Side-chain replacements in a nanobody against a MerR-type domain

The target is an HTH merR-type domain-containing protein from Desulfobacterales.

Target sequence: MNIQDYSIGDTAKFSGASMKQIRNWEAKGYIPTADRVVSGDRSYRRFNLKQLELITSIKNLLDEGYTLPAAAEKAASEMR

Starting nanobody, numbered sequentially along the chain: QVQLQESGGGSVQPGGSLTLSCAASGYILRILMMGWFRQAPGKENEGVAAIYIDEGSITYADSVKGRFTISRDNAKDTVYLRMNSLKPEDTAIYYCASIIILSPNGSNRFYWGQGTQVTVSS

This is the structural model for those sequences.
């Protein structure tokens, strides 16, 4: 585990979002496209600390009752 | 009302040592990660060292391996960063950060301290 390089599984654990949510948010453009690392014939998403923090904020805002578009916009505006 | 409070920053000559501490306080159900991050003037935030509590693992940035040691006091929700053989390039504001669970439903929160200045110069 690297302090600024997280798998999608670690990102889900630390953010509280599901891996499915994270993939969906990336596909819809609510979070930046994650870097990809190739190992064998597979490609794996890698997330940095800023992305983890953003994903965590979106998850918490959804839990508070915001819609996904509103949560994503608010989370992005609150990033340091 | 979780708060992270850093202390121990200051100025030292190259080759010197400092120990930073970070205490977490407030109503905390569980800590998932505590660590140290730094931001030098004109540079992006850089991870320095972290403890991942459930995994029982410690990670260091390559630039500090062998010089810095992170440790934890479970009884006080406190982590320390012992910094030896300090170099001018270690000059930065050092931030404590943590991922903390506040409730049984896994409501995870990212917390940052206010930062403490470390200056290494002749």

All structures and binding changes here come from a model's predictions for each variant, not from measurements.

1. What does Ile100Val in the binder's CDR3 do? Computed binding goes up, and this variant becomes the working design. Neither isoleucine nor the smaller valine keeps a steady contact with the target, so the contacts do not explain the gain.

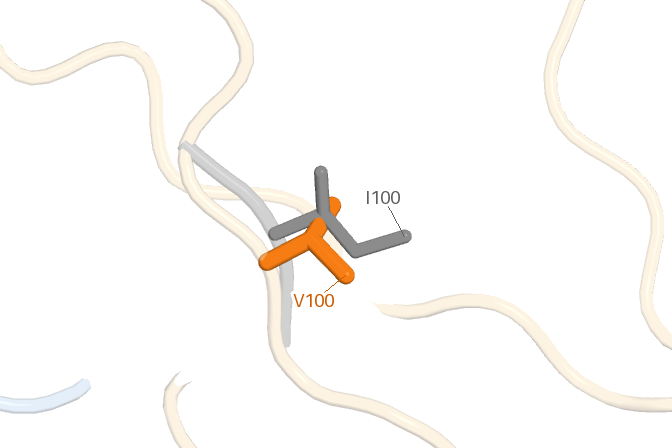
Ile100Val, with no target residue near enough to draw; close-ups show the old side chain in gray, the new in orange and target residues in blue. Only one of the repeated predictions is pictured each time, with dashes for its possible hydrogen bonds; the text counts only contacts that most of the models share.

2. How does Asn108Ser in CDR3 fare? Predicted affinity falls, so Asn108 stays. Asparagine hydrogen-bonds to the backbone of target Lys13 and Phe14 and rests against Ser15. Serine keeps the Phe14 bond and a backbone bond to target Asn60, but seems too short for the rest. Binder Asp54 also loses its salt bridge to target Lys13.

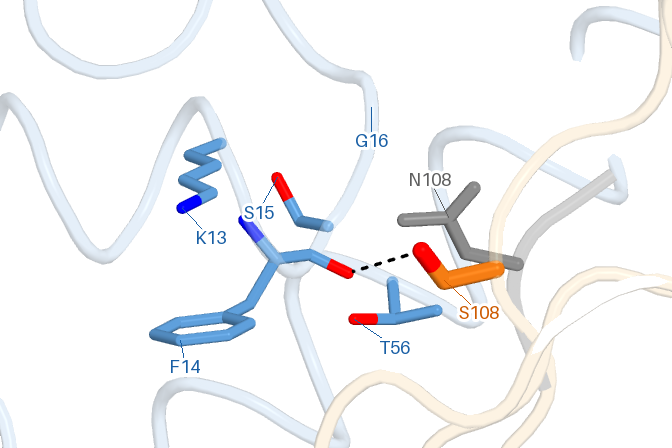
Asn108Ser, with target Lys13, Phe14, Ser15, Gly16 and Thr56.

3. What happens with Leu32Phe in CDR1 and Gly106Tyr in CDR3? The variant is far less likely to bind, by the model, and neither replacement is kept. Leu32 lies against target Phe14, and phenylalanine reaches target Lys13 as well. Position 106 has no lasting contact either way. Extra bulk at 32 or lost glycine flexibility could be responsible, but the trial cannot separate them.

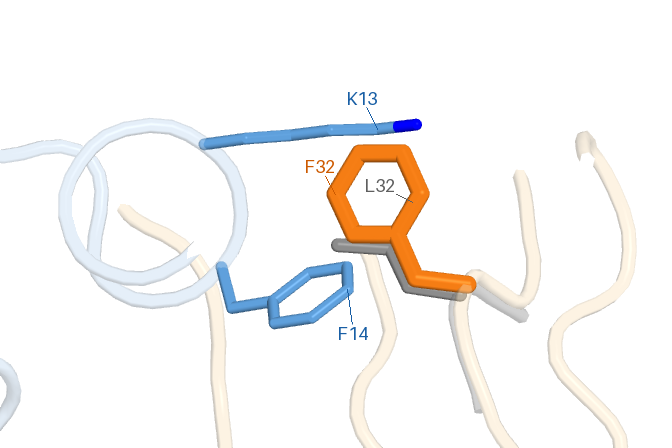
Leu32Phe, with target Lys13 and Phe14.

4. What comes of Phe110Val in CDR3? Predicted affinity rises, and Val110 joins the working design. Phenylalanine touches Leu49, Leu52, Glu53 and Thr56 on a target helix, while valine touches only Leu49 and Glu53. However, binder Met33 and Ile99 now reach target Leu49, and binder Asn45 hydrogen-bonds to target Gln4. Binder Asp54 loses its salt bridge, but binder Glu55 is no longer near the like charge of target Asp10. The smaller side chain may let its neighbors settle more closely against the helix.

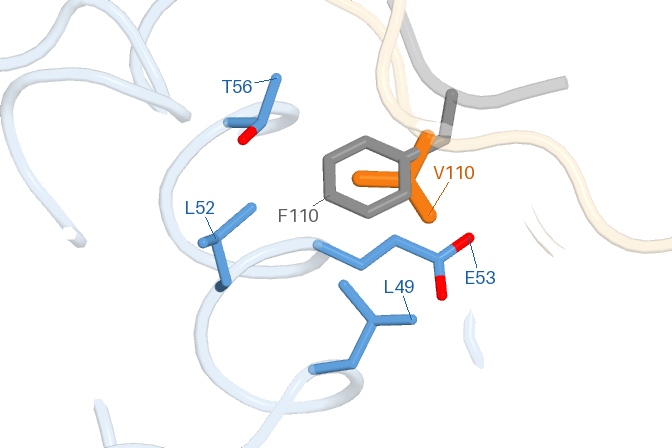
Phe110Val, with target Leu49, Leu52, Glu53 and Thr56.

5. How does the design respond to Ala50Ser in CDR2? The replacement is predicted to be deleterious and is dropped. Both residues only graze target Ile3, but with serine, binder Thr59 loses its own contact with Ile3. A hydroxyl may be poorly suited to this nonpolar spot.

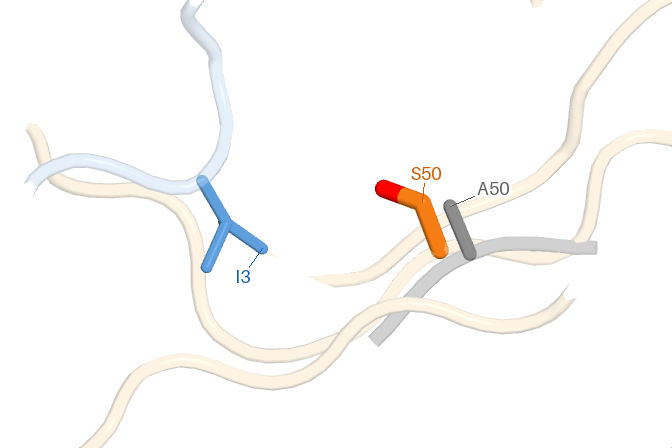
Ala50Ser, with target Ile3.

6. What does Val110Leu in CDR3 bring? Computed binding goes down, so valine remains. Leucine still meets target Leu49 and Glu53, but binder Met33 loses target Leu49, and binder Ile99 loses target Leu49 and Leu52. The binder's Asp54 salt bridge returns, as does the closeness of its Glu55 to target Asp10. As with phenylalanine, a larger residue here seems to hold its neighbors off the helix.

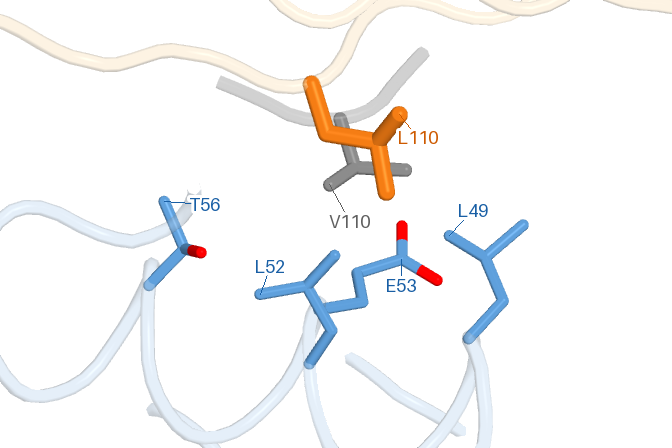
Val110Leu, with target Leu49, Leu52, Glu53 and Thr56.

7. What is the effect of Glu55Trp in CDR2? By the model, the variant is less likely to bind, and Glu55 stays. Glutamate rests against target Met1 and forms a salt bridge with Lys13. Tryptophan instead lies against target Lys13 and Phe14, while binder Arg109 gains a hydrogen bond to target Asn60. These additions apparently do not make up for the lost charge pair and Met1 contact.

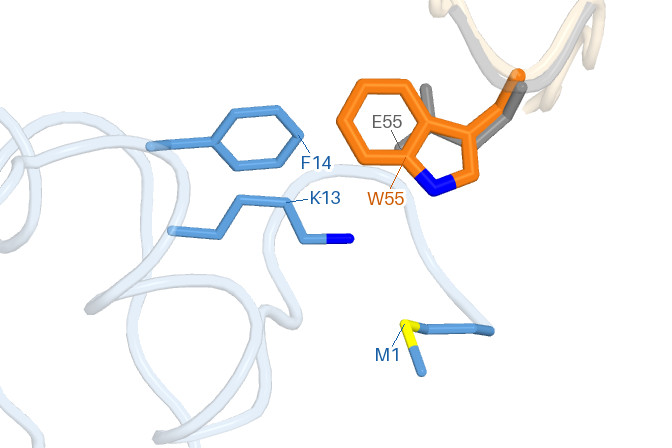
Glu55Trp, with target Met1, Lys13 and Phe14.

8. How do Leu32Val in CDR1 and Glu55Asp in CDR2 fare together? Predicted affinity falls sharply, and both are discarded. Valine retains leucine's contact with target Phe14. Aspartate has glutamate's charge but is one carbon shorter, and it loses both target Met1 and the salt bridge to Lys13. Insufficient reach is a plausible cause, although Val32 may share the blame.

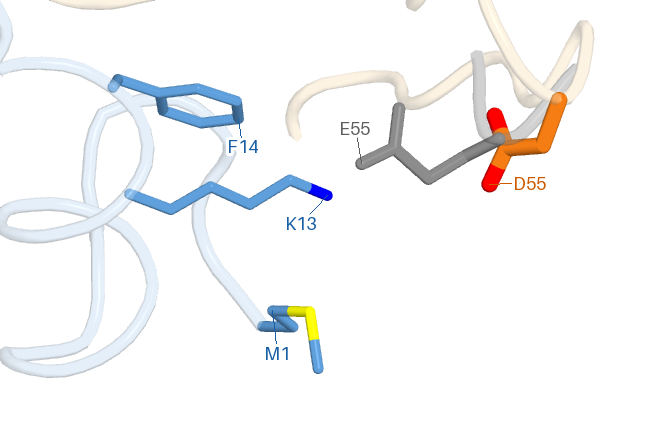
Glu55Asp, with target Met1, Lys13 and Phe14.

9. What follows from Ser57Leu in CDR2 with Ile101Thr in CDR3? The pair is predicted to be beneficial, and both enter the working design. Leu57 brushes target Met1, where serine had no stable contact. Position 101 has none before or after, and binder Asn108 loses touch with target Ser15. These small changes do not explain the gain or show which replacement supplies it.

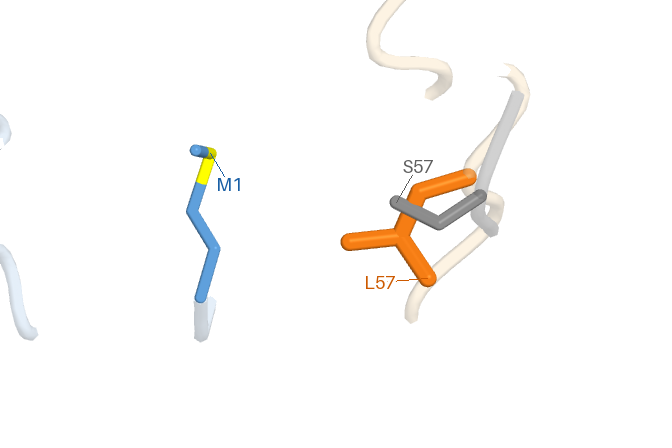
Ser57Leu, with target Met1.

10. What does Ile99Thr in CDR3 do? Computed binding goes down steeply, and Ile99 is retained. Isoleucine sits against a hydrophobic patch formed by target Phe14, Leu49 and Leu52. With threonine, the model cannot place the binder reliably, so the new contacts are unknown. A smaller, polar side chain probably covers this patch poorly.

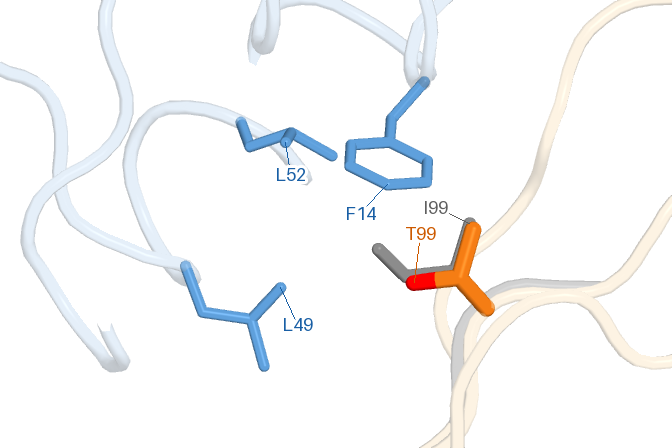
Ile99Thr laid onto the earlier design's pose, with target Phe14, Leu49 and Leu52.

11. How does Leu57Ile in CDR2 compare? It is predicted to be neutral, and the working design keeps leucine. The faint contact with target Met1 disappears, which suggests that it contributes little.

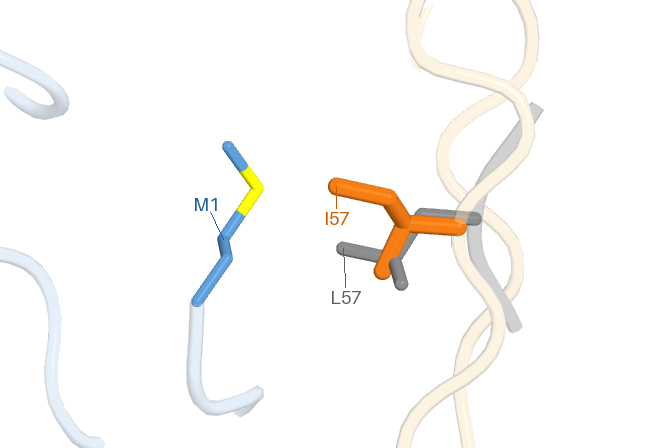
Leu57Ile, with target Met1.

12. What happens with Ile99Leu in CDR3? Predicted affinity falls, so isoleucine stays. Leucine keeps target Phe14 but loses Leu49 and Leu52, and binder Leu32 no longer meets target Phe14. Since the two isomers are similarly hydrophobic, shape appears to matter here too.

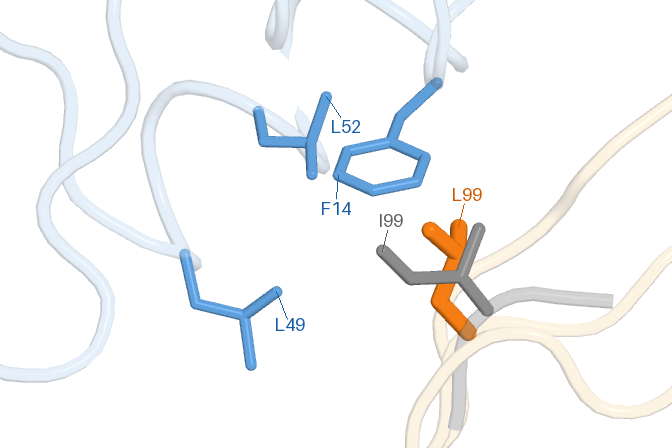
Ile99Leu, with target Phe14, Leu49 and Leu52.

13. What comes of Tyr52Leu in CDR2? The replacement is predicted to be severely damaging and is not kept. Tyrosine nestles against target Met1, Tyr6 and Phe14 and hydrogen-bonds to Tyr6. Leucine only skims Phe14, and binder Glu55 loses its contact with target Met1. This site seems to call for a broad ring with a hydrogen-bonding group, and leucine offers neither.

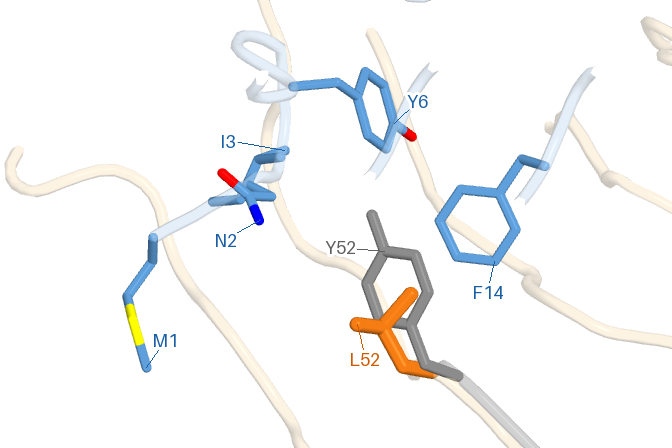
Tyr52Leu, with target Met1, Asn2, Ile3, Tyr6 and Phe14.

14. What do Leu57Ser in CDR2 and Ser107Asn in CDR3 do together? Computed binding is about the same, and the working design is unchanged. Serine at 57 gives up the light touch on target Met1, while either residue at 107 only grazes target Asn60. Both replacements may matter little, or their effects may cancel.

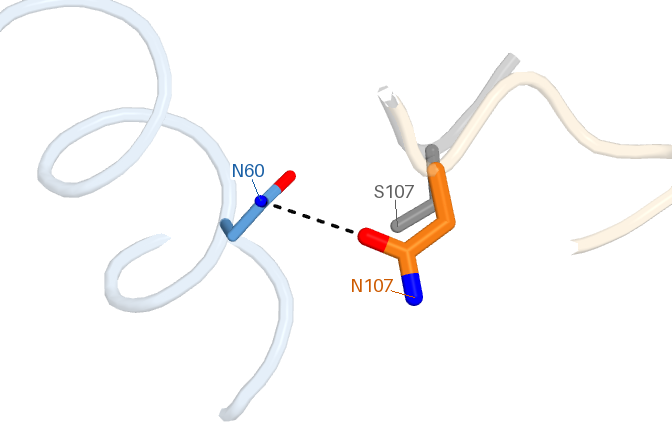
Ser107Asn in the paired variant, with target Asn60.

15. What does Ser107Asn do alone? It is predicted to be tolerated, with no clear gain, so Ser107 stays. Asparagine now hydrogen-bonds to target Asn60, perhaps merely replacing bonds to water. Comparison with trial 14 suggests that leucine and serine serve about equally at 57. That points indirectly to Ile101Thr as the source of the gain in trial 9.

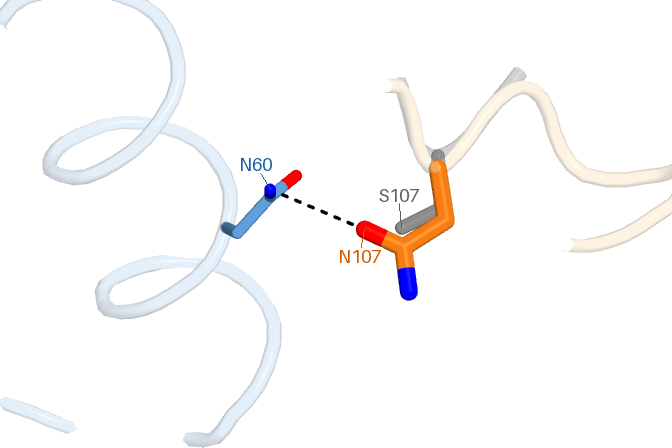
Ser107Asn alone, with target Asn60.

16. How do Ala50Tyr in CDR2 and Val110Arg in CDR3 fare? The model finds this variant much less likely to bind, and neither is adopted. In the working design, Ala50 contacts target Ile3, and Val110 contacts target Leu49 and Glu53. The variant yields no trustworthy arrangement of the complex. Crowding at either site, or a charge beside target Leu49, could be the cause.

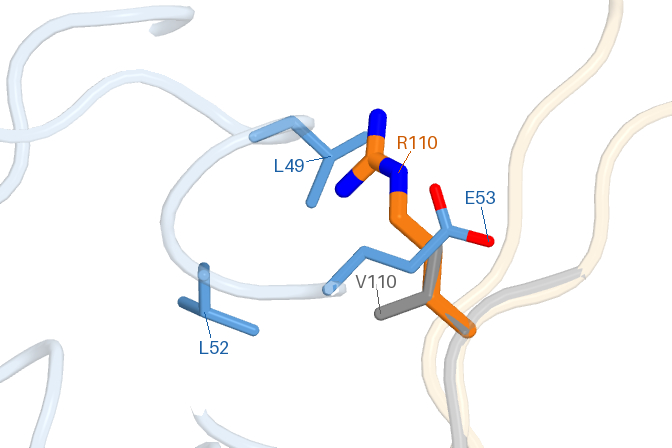
Val110Arg laid onto the earlier design's pose, with target Leu49, Leu52 and Glu53.

The best design overall is the one from trial 9, carrying Ser57Leu, Ile100Val, Ile101Thr and Phe110Val. Its computed binding is far above that of the starting nanobody, and its interface is predicted with moderate confidence.

Final sequence: QVQLQESGGGSVQPGGSLTLSCAASGYILRILMMGWFRQAPGKENEGVAAIYIDEGLITYADSVKGRFTISRDNAKDTVYLRMNSLKPEDTAIYYCASIVTLSPNGSNRVYWGQGTQVTVSS

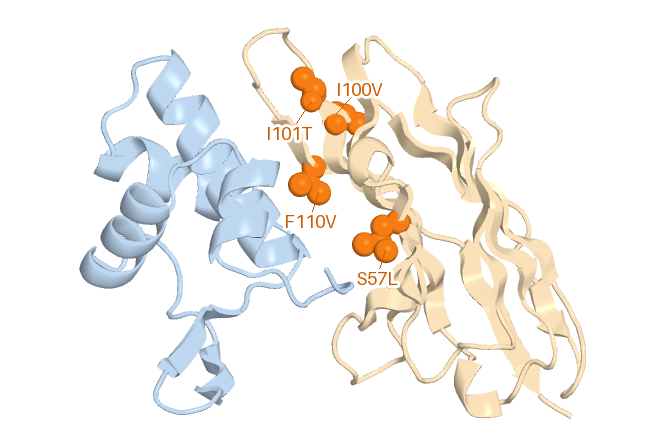
The whole final complex, with the target in pale blue, the binder in pale orange and side chains that differ from the start as orange spheres.

The predictions favor a binder that closely covers the target's hydrophobic Phe14, Leu49 and Leu52. On the binder, that means isoleucine at 99, supported by Leu32 and Met33, and a compact valine at 110 that appears to leave them room. They also favor tyrosine at 52 to bond with target Tyr6, glutamate at 55 to reach target Lys13, asparagine at 108 to bond with the target backbone, and alanine at 50 beside target Ile3. Binder framework residues Phe37, Asn45 and Trp112 add contacts but were not varied. Binder Val100 and Thr101 accompany predicted gains without steady target contact.

The predictions disfavor larger residues at binder position 110, a polar or differently branched residue at 99, serine at 50, and replacements that give up the polar contacts of 52, 55 or 108. Positions 57 and 107 tolerate the alternatives tried, and an added contact there does not by itself raise predicted affinity.